User: I have a nanobody (VHH) design against TsaE, a tRNA threonylcarbamoyladenosine biosynthesis protein from Turicimonas.

Target: MCAPLLKNLSDEHEMELLGQDLAKGLDSLKDLIKEKGLTIRLNGDLGAGKTTLTRAILRGLGYQRRVKSPTFSLLEIYKLEAFTLNHFDFYRFETPEEFEDAGFRENYGPGQVTISEWTSKAEPFVPEADVEIDITQGADEQTREVKISACSEVAQNLLAKIK

Starting design: DVQLVESGGGLVQPGGSLRLSCAASGFTFNLGYMGWFRQAPGKEREFIGAITWRRGIAYYADSEQGRFTISRDNSKNTLYLQMNSLRPEDTAVYYCAKGRKGFYPGGRPSGYGYWGQGTLVTVSS

Backbone model:
Amino acid sequence: MCAPLLKNLSDEHEMELLGQDLAKGLDSLKDLIKEKGLTIRLNGDLGAGKTTLTRAILRGLGYQRRVKSPTFSLLEIYKLEAFTLNHFDFYRFETPEEFEDAGFRENYGPGQVTISEWTSKAEPFVPEADVEIDITQGADEQTREVKISACSEVAQNLLAKIK
Amino acid sequence: DVQLVESGGGLVQPGGSLRLSCAASGFTFNLGYMGWFRQAPGKEREFIGAITWRRGIAYYADSEQGRFTISRDNSKNTLYLQMNSLRPEDTAVYYCAKGRKGFYPGGRPSGYGYWGQGTLVTVSS
Repeated sequence: MCAPLLKNLSDEHEMELLGQDLAKGLDSLKDLIKEKGLTIRLNGDLGAGKTTLTRAILRGLGYQRRVKSPTFSLLEIYKLEAFTLNHFDFYRFETPEEFEDAGFRENYGPGQVTISEWTSKAEPFVPEADVEIDITQGADEQTREVKISACSEVAQNLLAKIK
Repeated sequence: DVQLVESGGGLVQPGGSLRLSCAASGFTFNLGYMGWFRQAPGKEREFIGAITWRRGIAYYADSEQGRFTISRDNSKNTLYLQMNSLRPEDTAVYYCAKGRKGFYPGGRPSGYGYWGQGTLVTVSS
């Protein structure tokens, strides 16, 4: 079973710190990512901080240019030194078959870290993730509860790096 | 050494119910899809449905009429098929299968890399 890591974040700065920790973990696993890839699902409502977390991860991996939300483009691709990072947002899918029709299977797997939002829109075609990150609003408007679940051996290694 | 072993088959009267089990072993994490198929004598292997292992979401063949339910127990590494309102035409060897990769393999047997040996279900009065 997936063993979750639970974090309570008091503000956006702590979300950015979490993204930096994830980036360090991903970089430390770059050889495994080259071999097996790593797939992350970001779950949460609009405004939960999914794109903010993705931007923080990219900054921690050394990407300094503008990070755009993929809501309208469906996919943003970031070619980094150690691997490619793909950022999907399926929110605007009308049917899940669009995943297959667009050939998006090729954006998952070896050499790639793939972060996907709104994956319920692409079920069953989007693959199950190594890591699931659930972001919910905490007790206050600015706080977030983040549950990070490792669903594979590679993901367990990642979570061990960010504890 | 991935192994899948079906059980729970047997003789049942029309209108009856059976629950099939598929014990899976040989891996630490089960990720991706597992499915149920059946093969009646002289016919091609027929897709019944598949389930996402981690999330437990089932997808059924278009021909499925709501009589069968797929579930799993992650703690026991076991896949289930609950069959209700059984009819003589449900007589077949039932197989469980594990998908080759993390992608949904659909109803094509070629998308599954591991198969059980099957369990016979006979529906007869």

How does it sit on the target?

Advisor: It has no reliably predicted placement. Every structure and binding effect here comes from computing and assessing modelled interfaces, not from measurement. Numbering runs sequentially along each chain, and "the parent" means the best design so far.

User: Is Gly32Ser+Phe103Arg expected to enhance or reduce affinity?

Advisor: It is expected to reduce it. CDR1 loses a flexible glycine and CDR3 trades an aromatic ring for a charge, but neither design has a dependable pose to explain the drop.

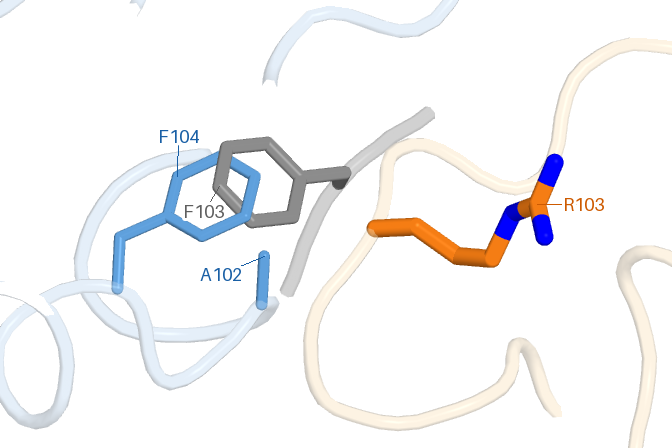
Phe103Arg near target Ala102 and Phe104, with the parent overlaid on the variant's pose, the old side chain gray, the new one orange and target residues blue. Here and below, any dashes link polar atoms that lie close in one sampled model; some don't hold up in repeat predictions, and the text doesn't count them.

User: How does Ile57Lys affect binding?

Advisor: Unfavourably: predicted binding suffers. A hydrophobic CDR2 side chain becomes long and charged, and the binder's placement stays uncertain.

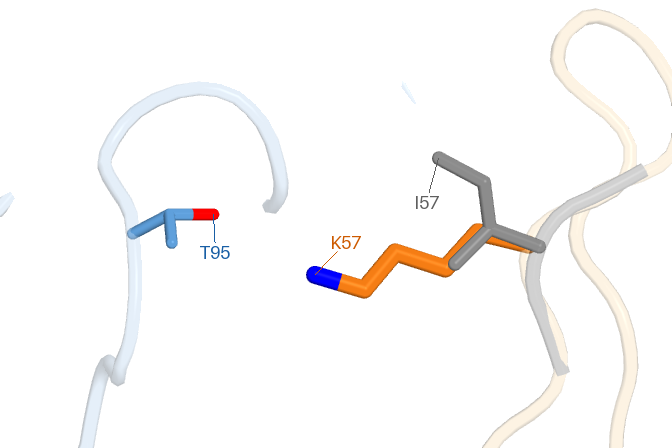
Ile57Lys near target Thr95, with the parent overlaid on the variant's pose.

User: Would Tyr33Phe+Tyr104Leu be an upgrade?

Advisor: No, a predicted downgrade. CDR1 loses a hydroxyl and CDR3 an aromatic ring, with no trustworthy contacts to show which matters.

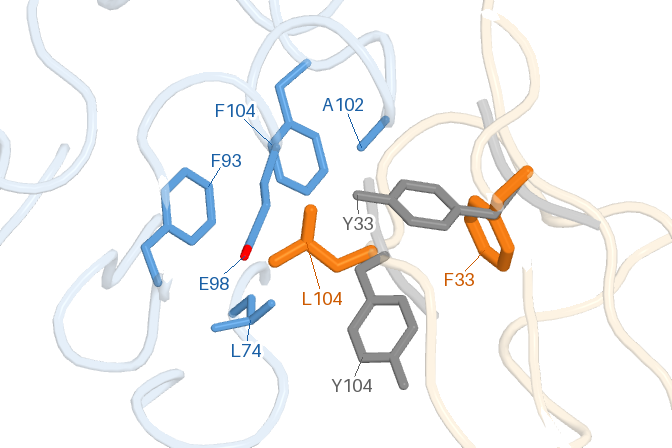
Tyr33Phe+Tyr104Leu in overlay, near target Leu74, Phe93, Glu98, Ala102 and Phe104.

User: Should Phe29Arg raise or lower affinity?

Advisor: It is expected to lower it. A CDR1 ring gives way to a positive charge, and the pose remains unresolved.

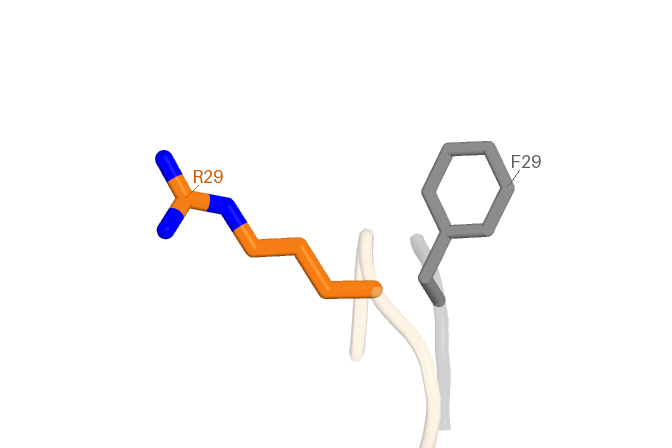
Phe29Arg in overlay, with no target residue near enough to draw.

User: Characterise the effect of Phe29Gln+Phe103Val.

Advisor: Unfavourable: modelled binding weakens. CDR1 and CDR3 each lose a ring, again without a clear placement. The starting design remains the parent.

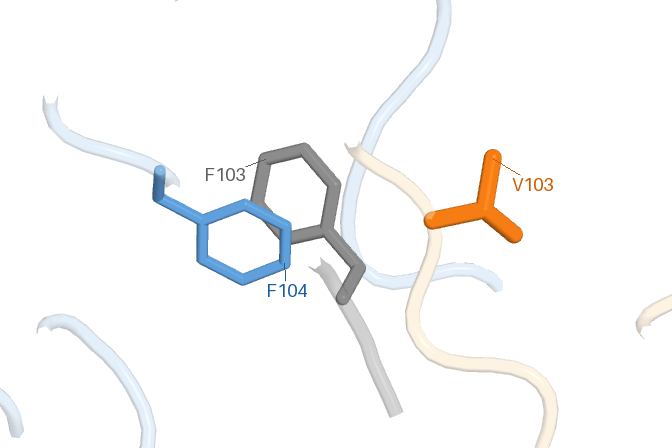
Phe103Val in overlay, near target Phe104.

User: Suppose someone swaps in Thr52Ser+Lys101Thr. Is that an upgrade?

Advisor: Yes, a large predicted upgrade, and this becomes the parent. The binder now takes a defined pose, with Ser52 in CDR2 against the target's loop residue Glu128. Thr101 in CDR3 makes no lasting target contact. Dropping a methyl group at 52 or a charge at 101 may help the loops settle, but neither mutation can be credited alone.

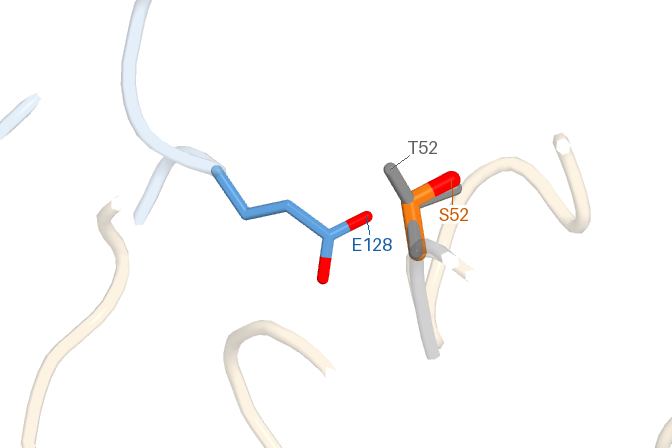
Thr52Ser beside target Glu128.

User: Is Phe103Val+Tyr104Gln likely to enhance or reduce affinity?

Advisor: It is expected to reduce it sharply. In the parent, Phe103 rests against target Phe99, Arg105, Tyr108 and Pro127. Binder Tyr104 lies on target Pro124 and hydrogen-bonds through its backbone to Arg105. The variant has no reliable pose, perhaps because the smaller side chains cannot cover this largely nonpolar patch.

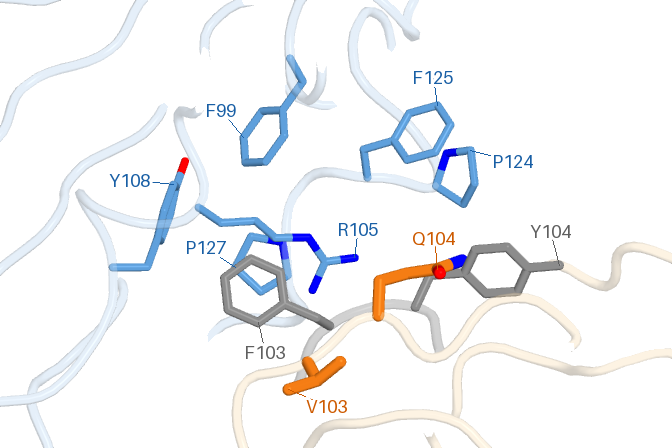
Phe103Val+Tyr104Gln laid onto the parent's pose, with target Phe99, Arg105, Tyr108, Pro124 and Pro127.

User: What does Ser52Arg+Gly102Ala do to binding?

Advisor: It is neutral: predicted binding is about the same, so the parent stays. Arg52 keeps the packing against target Glu128 and adds salt bridges to it and Glu123, though close to the like-charged Arg41. In CDR3, where Gly102 only grazes the target, Ala102 nestles against Glu128 with a backbone-to-backbone hydrogen bond. However, binder Gly32 and Arg54 lose their backbone bonds to Glu128, and Tyr33 its bond to target Pro124, so gains and losses may cancel.

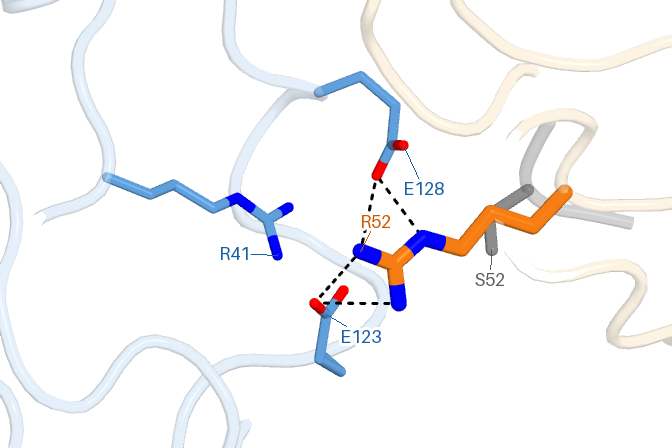
Ser52Arg with target Arg41, Glu123 and Glu128.

User: Would swapping in Tyr33Arg+Tyr59Phe be an upgrade?

Advisor: No, a computed downgrade. Like the tyrosine, Arg33 hydrogen-bonds to the backbone of target Pro124, and it adds a bond to Val126's backbone and salt bridges to Glu123 and Glu128. Phe59 in CDR2 keeps the Pro124 contact and also reaches Glu123. Binder Ser52 gains a hydrogen bond to Glu128, but Gly32 and Arg55 lose their backbone bonds to it. Those losses, or Arg33's closeness to target Arg41, may outweigh the additions.

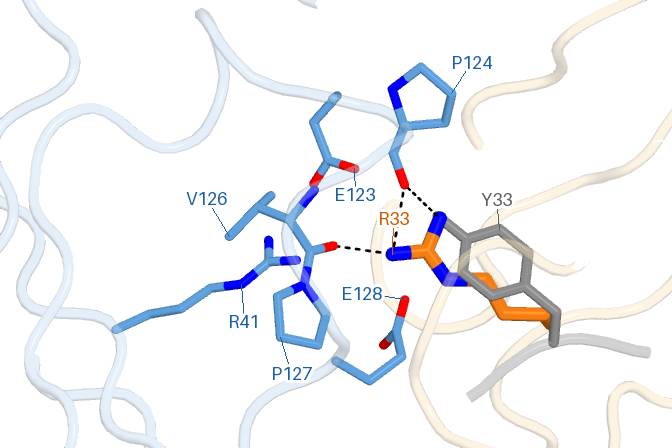
Tyr33Arg with target Arg41, Glu123, Pro124, Val126 and Glu128.

User: Should Ser52Asn+Phe103Ile strengthen or weaken binding?

Advisor: It is expected to weaken it greatly. The parent's Ser52 meets target Glu128 and its Phe103 covers the patch around Pro127, whereas the variant cannot be placed with confidence. Losing the ring is a plausible cause, though Asn52 could contribute.

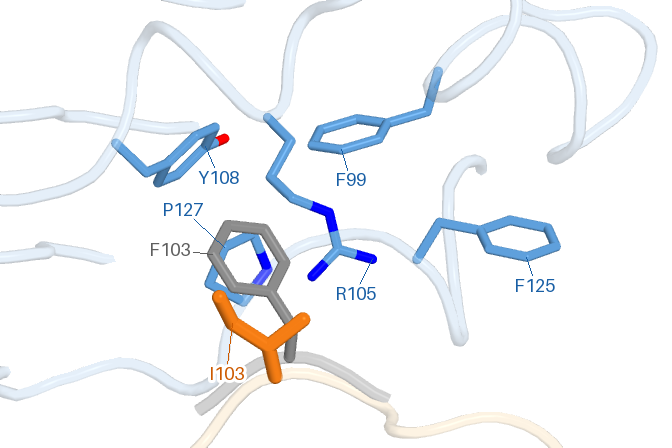
Phe103Ile with target Phe99, Arg105, Tyr108, Phe125 and Pro127.

User: How would you characterise Phe103Trp?

Advisor: Neutral: modelled binding hardly moves, and the parent keeps phenylalanine. The larger ring retains the same partners and adds target Phe125, while binder Tyr33 and Tyr104 lose their hydrogen bonds to the target. The patch seems to accept either aromatic.

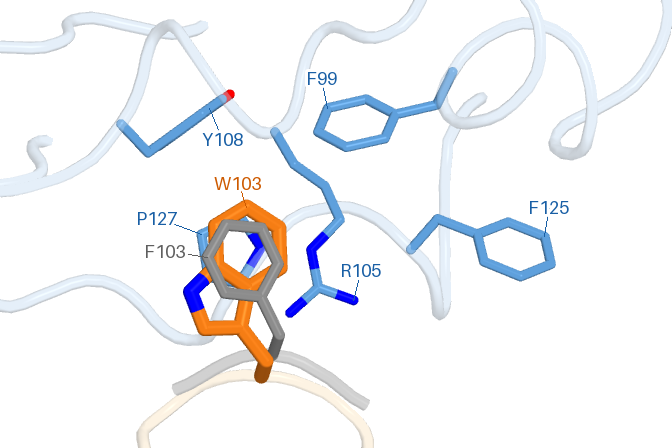
Phe103Trp with target Phe99, Arg105, Tyr108, Phe125 and Pro127.

User: Is Tyr33Gln an upgrade?

Advisor: No, a steep predicted downgrade. Binder Tyr33 bonds to the backbone of target Pro124, and with glutamine the whole pose becomes uncertain. Other designs lose that bond at no net cost, so it alone does not explain the drop.

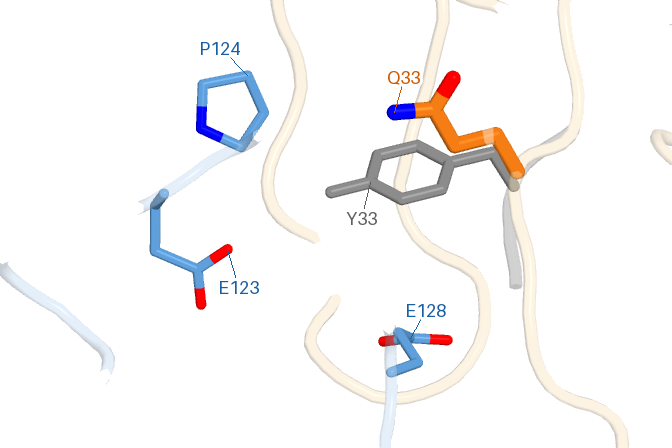
Tyr33Gln laid onto the parent's pose, with target Glu123, Pro124 and Glu128.

User: Is Tyr33Val+Phe103Val affinity-enhancing or affinity-reducing?

Advisor: It is expected to be strongly reducing. Small branched side chains replace the rings that reach target Pro124 and the Pro127 patch, and no convincing pose remains. Valine may be too short at either position.

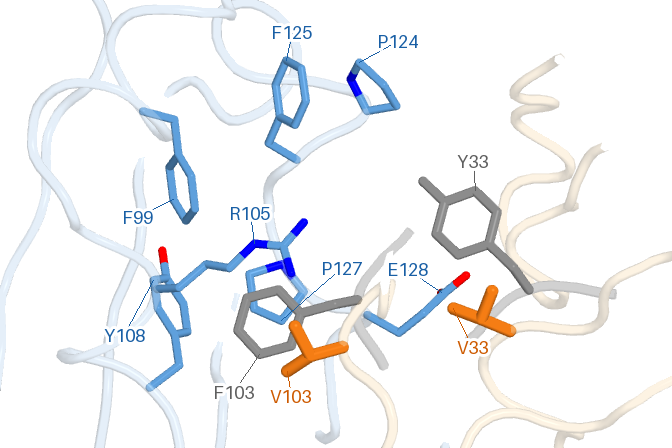
Tyr33Val+Phe103Val with target Phe99, Arg105, Tyr108, Pro124, Pro127 and Glu128.

User: What is the effect of Gly99Ser+Gly113Ala?

Advisor: Neutral: computed binding is essentially unaltered, and the pair is not kept. Neither CDR3 position steadily touches the target before or after, so the effects appear indirect. Binder Leu31 gains packing against target Asp130 and Cys151, while binder Gly32, Tyr33 and Arg54 lose hydrogen bonds.

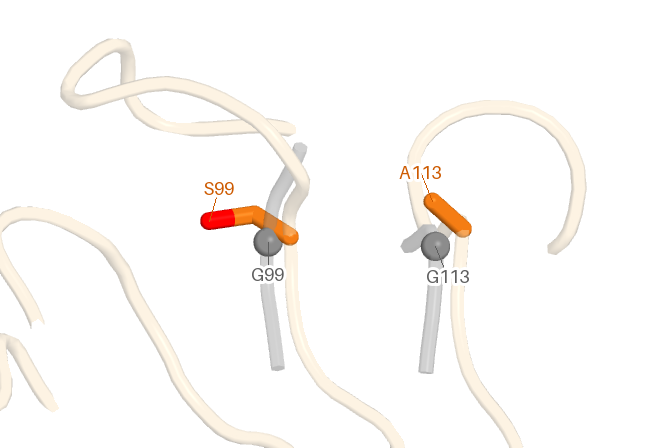
Gly99Ser+Gly113Ala, with no target residue near enough to draw.

User: Suppose Gly102Arg goes in. Would that be an upgrade?

Advisor: Yes, a predicted upgrade, and it becomes the parent. Where glycine only brushes target Pro127 and Glu128, arginine lies against both, hydrogen-bonds to Glu128's backbone through its own backbone and side chain, and forms a salt bridge with Asp130. Binder Leu31 also gains contact with target Ala129. A long, positive side chain appears to suit this acidic loop.

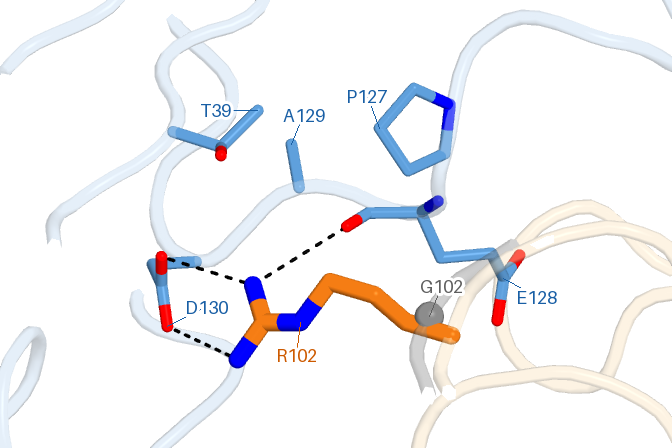
Gly102Arg with target Thr39, Pro127, Glu128, Ala129 and Asp130.

User: Should Phe29Asp+Arg102Gly enhance or reduce affinity?

Advisor: It is expected to reduce it greatly. Binder Phe29 spreads across target Cys151, Ser152, Glu153 and Gln156, where a loop meets a helix, while Asp29 scarcely reaches Cys151 and may be repelled by Glu153. Gly102 keeps the backbone-to-backbone bond to Glu128 but gives up arginine's other contacts. Binder Leu31 also loses its packing, and new contacts from Ser52 and Phe103 do not compensate. Both mutations may share the cost.

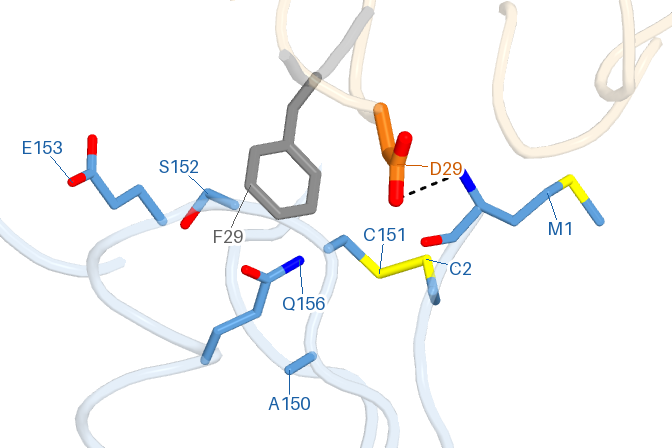
Phe29Asp with target Met1, Cys151, Ser152, Glu153 and Gln156.

User: Characterise the effect of Leu31Gln.

Advisor: Unfavourable: predicted binding suffers badly. Leucine in CDR1 sits against target Glu128 and Ala129, whereas glutamine hydrogen-bonds to the backbones of Ala129 and Cys151. Those bonds may not repay the lost packing and the cost of stripping water from an amide.

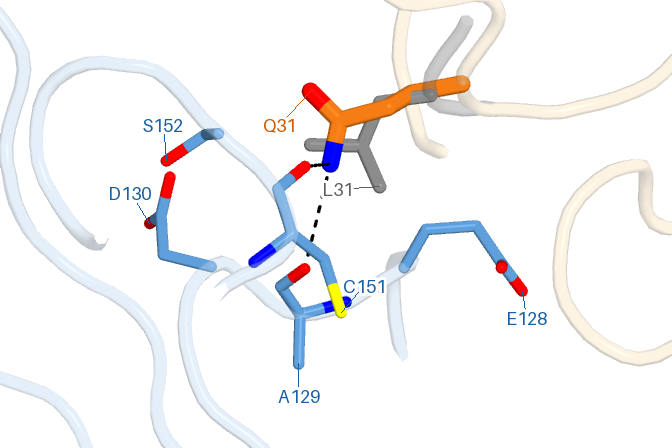
Leu31Gln with target Glu128, Ala129, Asp130, Cys151 and Ser152.

User: Which design ranks highest overall?

Advisor: The one carrying Thr52Ser+Lys101Thr+Gly102Arg. It is predicted to bind far better than the start, with moderate confidence in its interface.

Its sequence: DVQLVESGGGLVQPGGSLRLSCAASGFTFNLGYMGWFRQAPGKEREFIGAISWRRGIAYYADSEQGRFTISRDNSKNTLYLQMNSLRPEDTAVYYCAKGRTRFYPGGRPSGYGYWGQGTLVTVSS

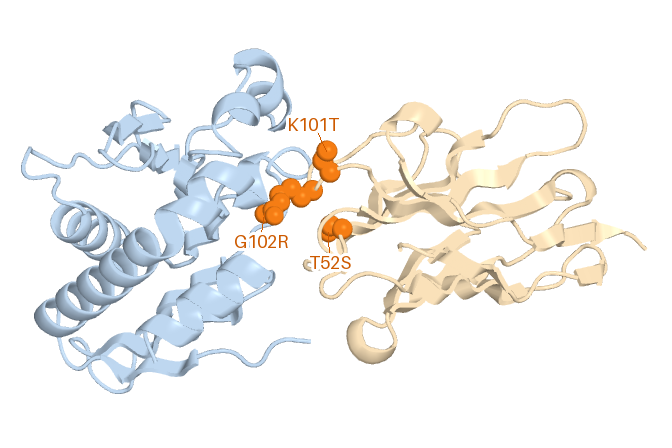
The whole complex, with the target pale blue, the binder pale orange and the side chains of Thr52Ser+Lys101Thr+Gly102Arg as orange spheres.

User: What does this target want from a binder?

Advisor: The predictions favour a grip on the target's acidic stretch from Glu123 to Asp130. Its Glu128 is central, hydrogen-bonding to the backbones of binder Gly32, Trp53, Arg54, Arg55 and Arg102. Positive side chains flank it, with binder Arg55 pairing with Glu123 and Arg102 with Asp130. Ser52 and Thr101 are favoured as a pair.

Around that centre, the predictions favour an aromatic at binder position 103 against target Arg105 and Pro127, tyrosine at 33 reaching Pro124, and nonpolar leucine at 31. The binder's rings at 29 and 104 also look worth keeping, though their losses from a well-placed parent come only alongside other mutations.

They argue against glutamine at 31 or 33 and against swapping the interface rings for smaller side chains. Extra salt bridges are no guarantee either: the designs that add them beside target Arg41 also lose backbone bonds to Glu128, and show no predicted gain.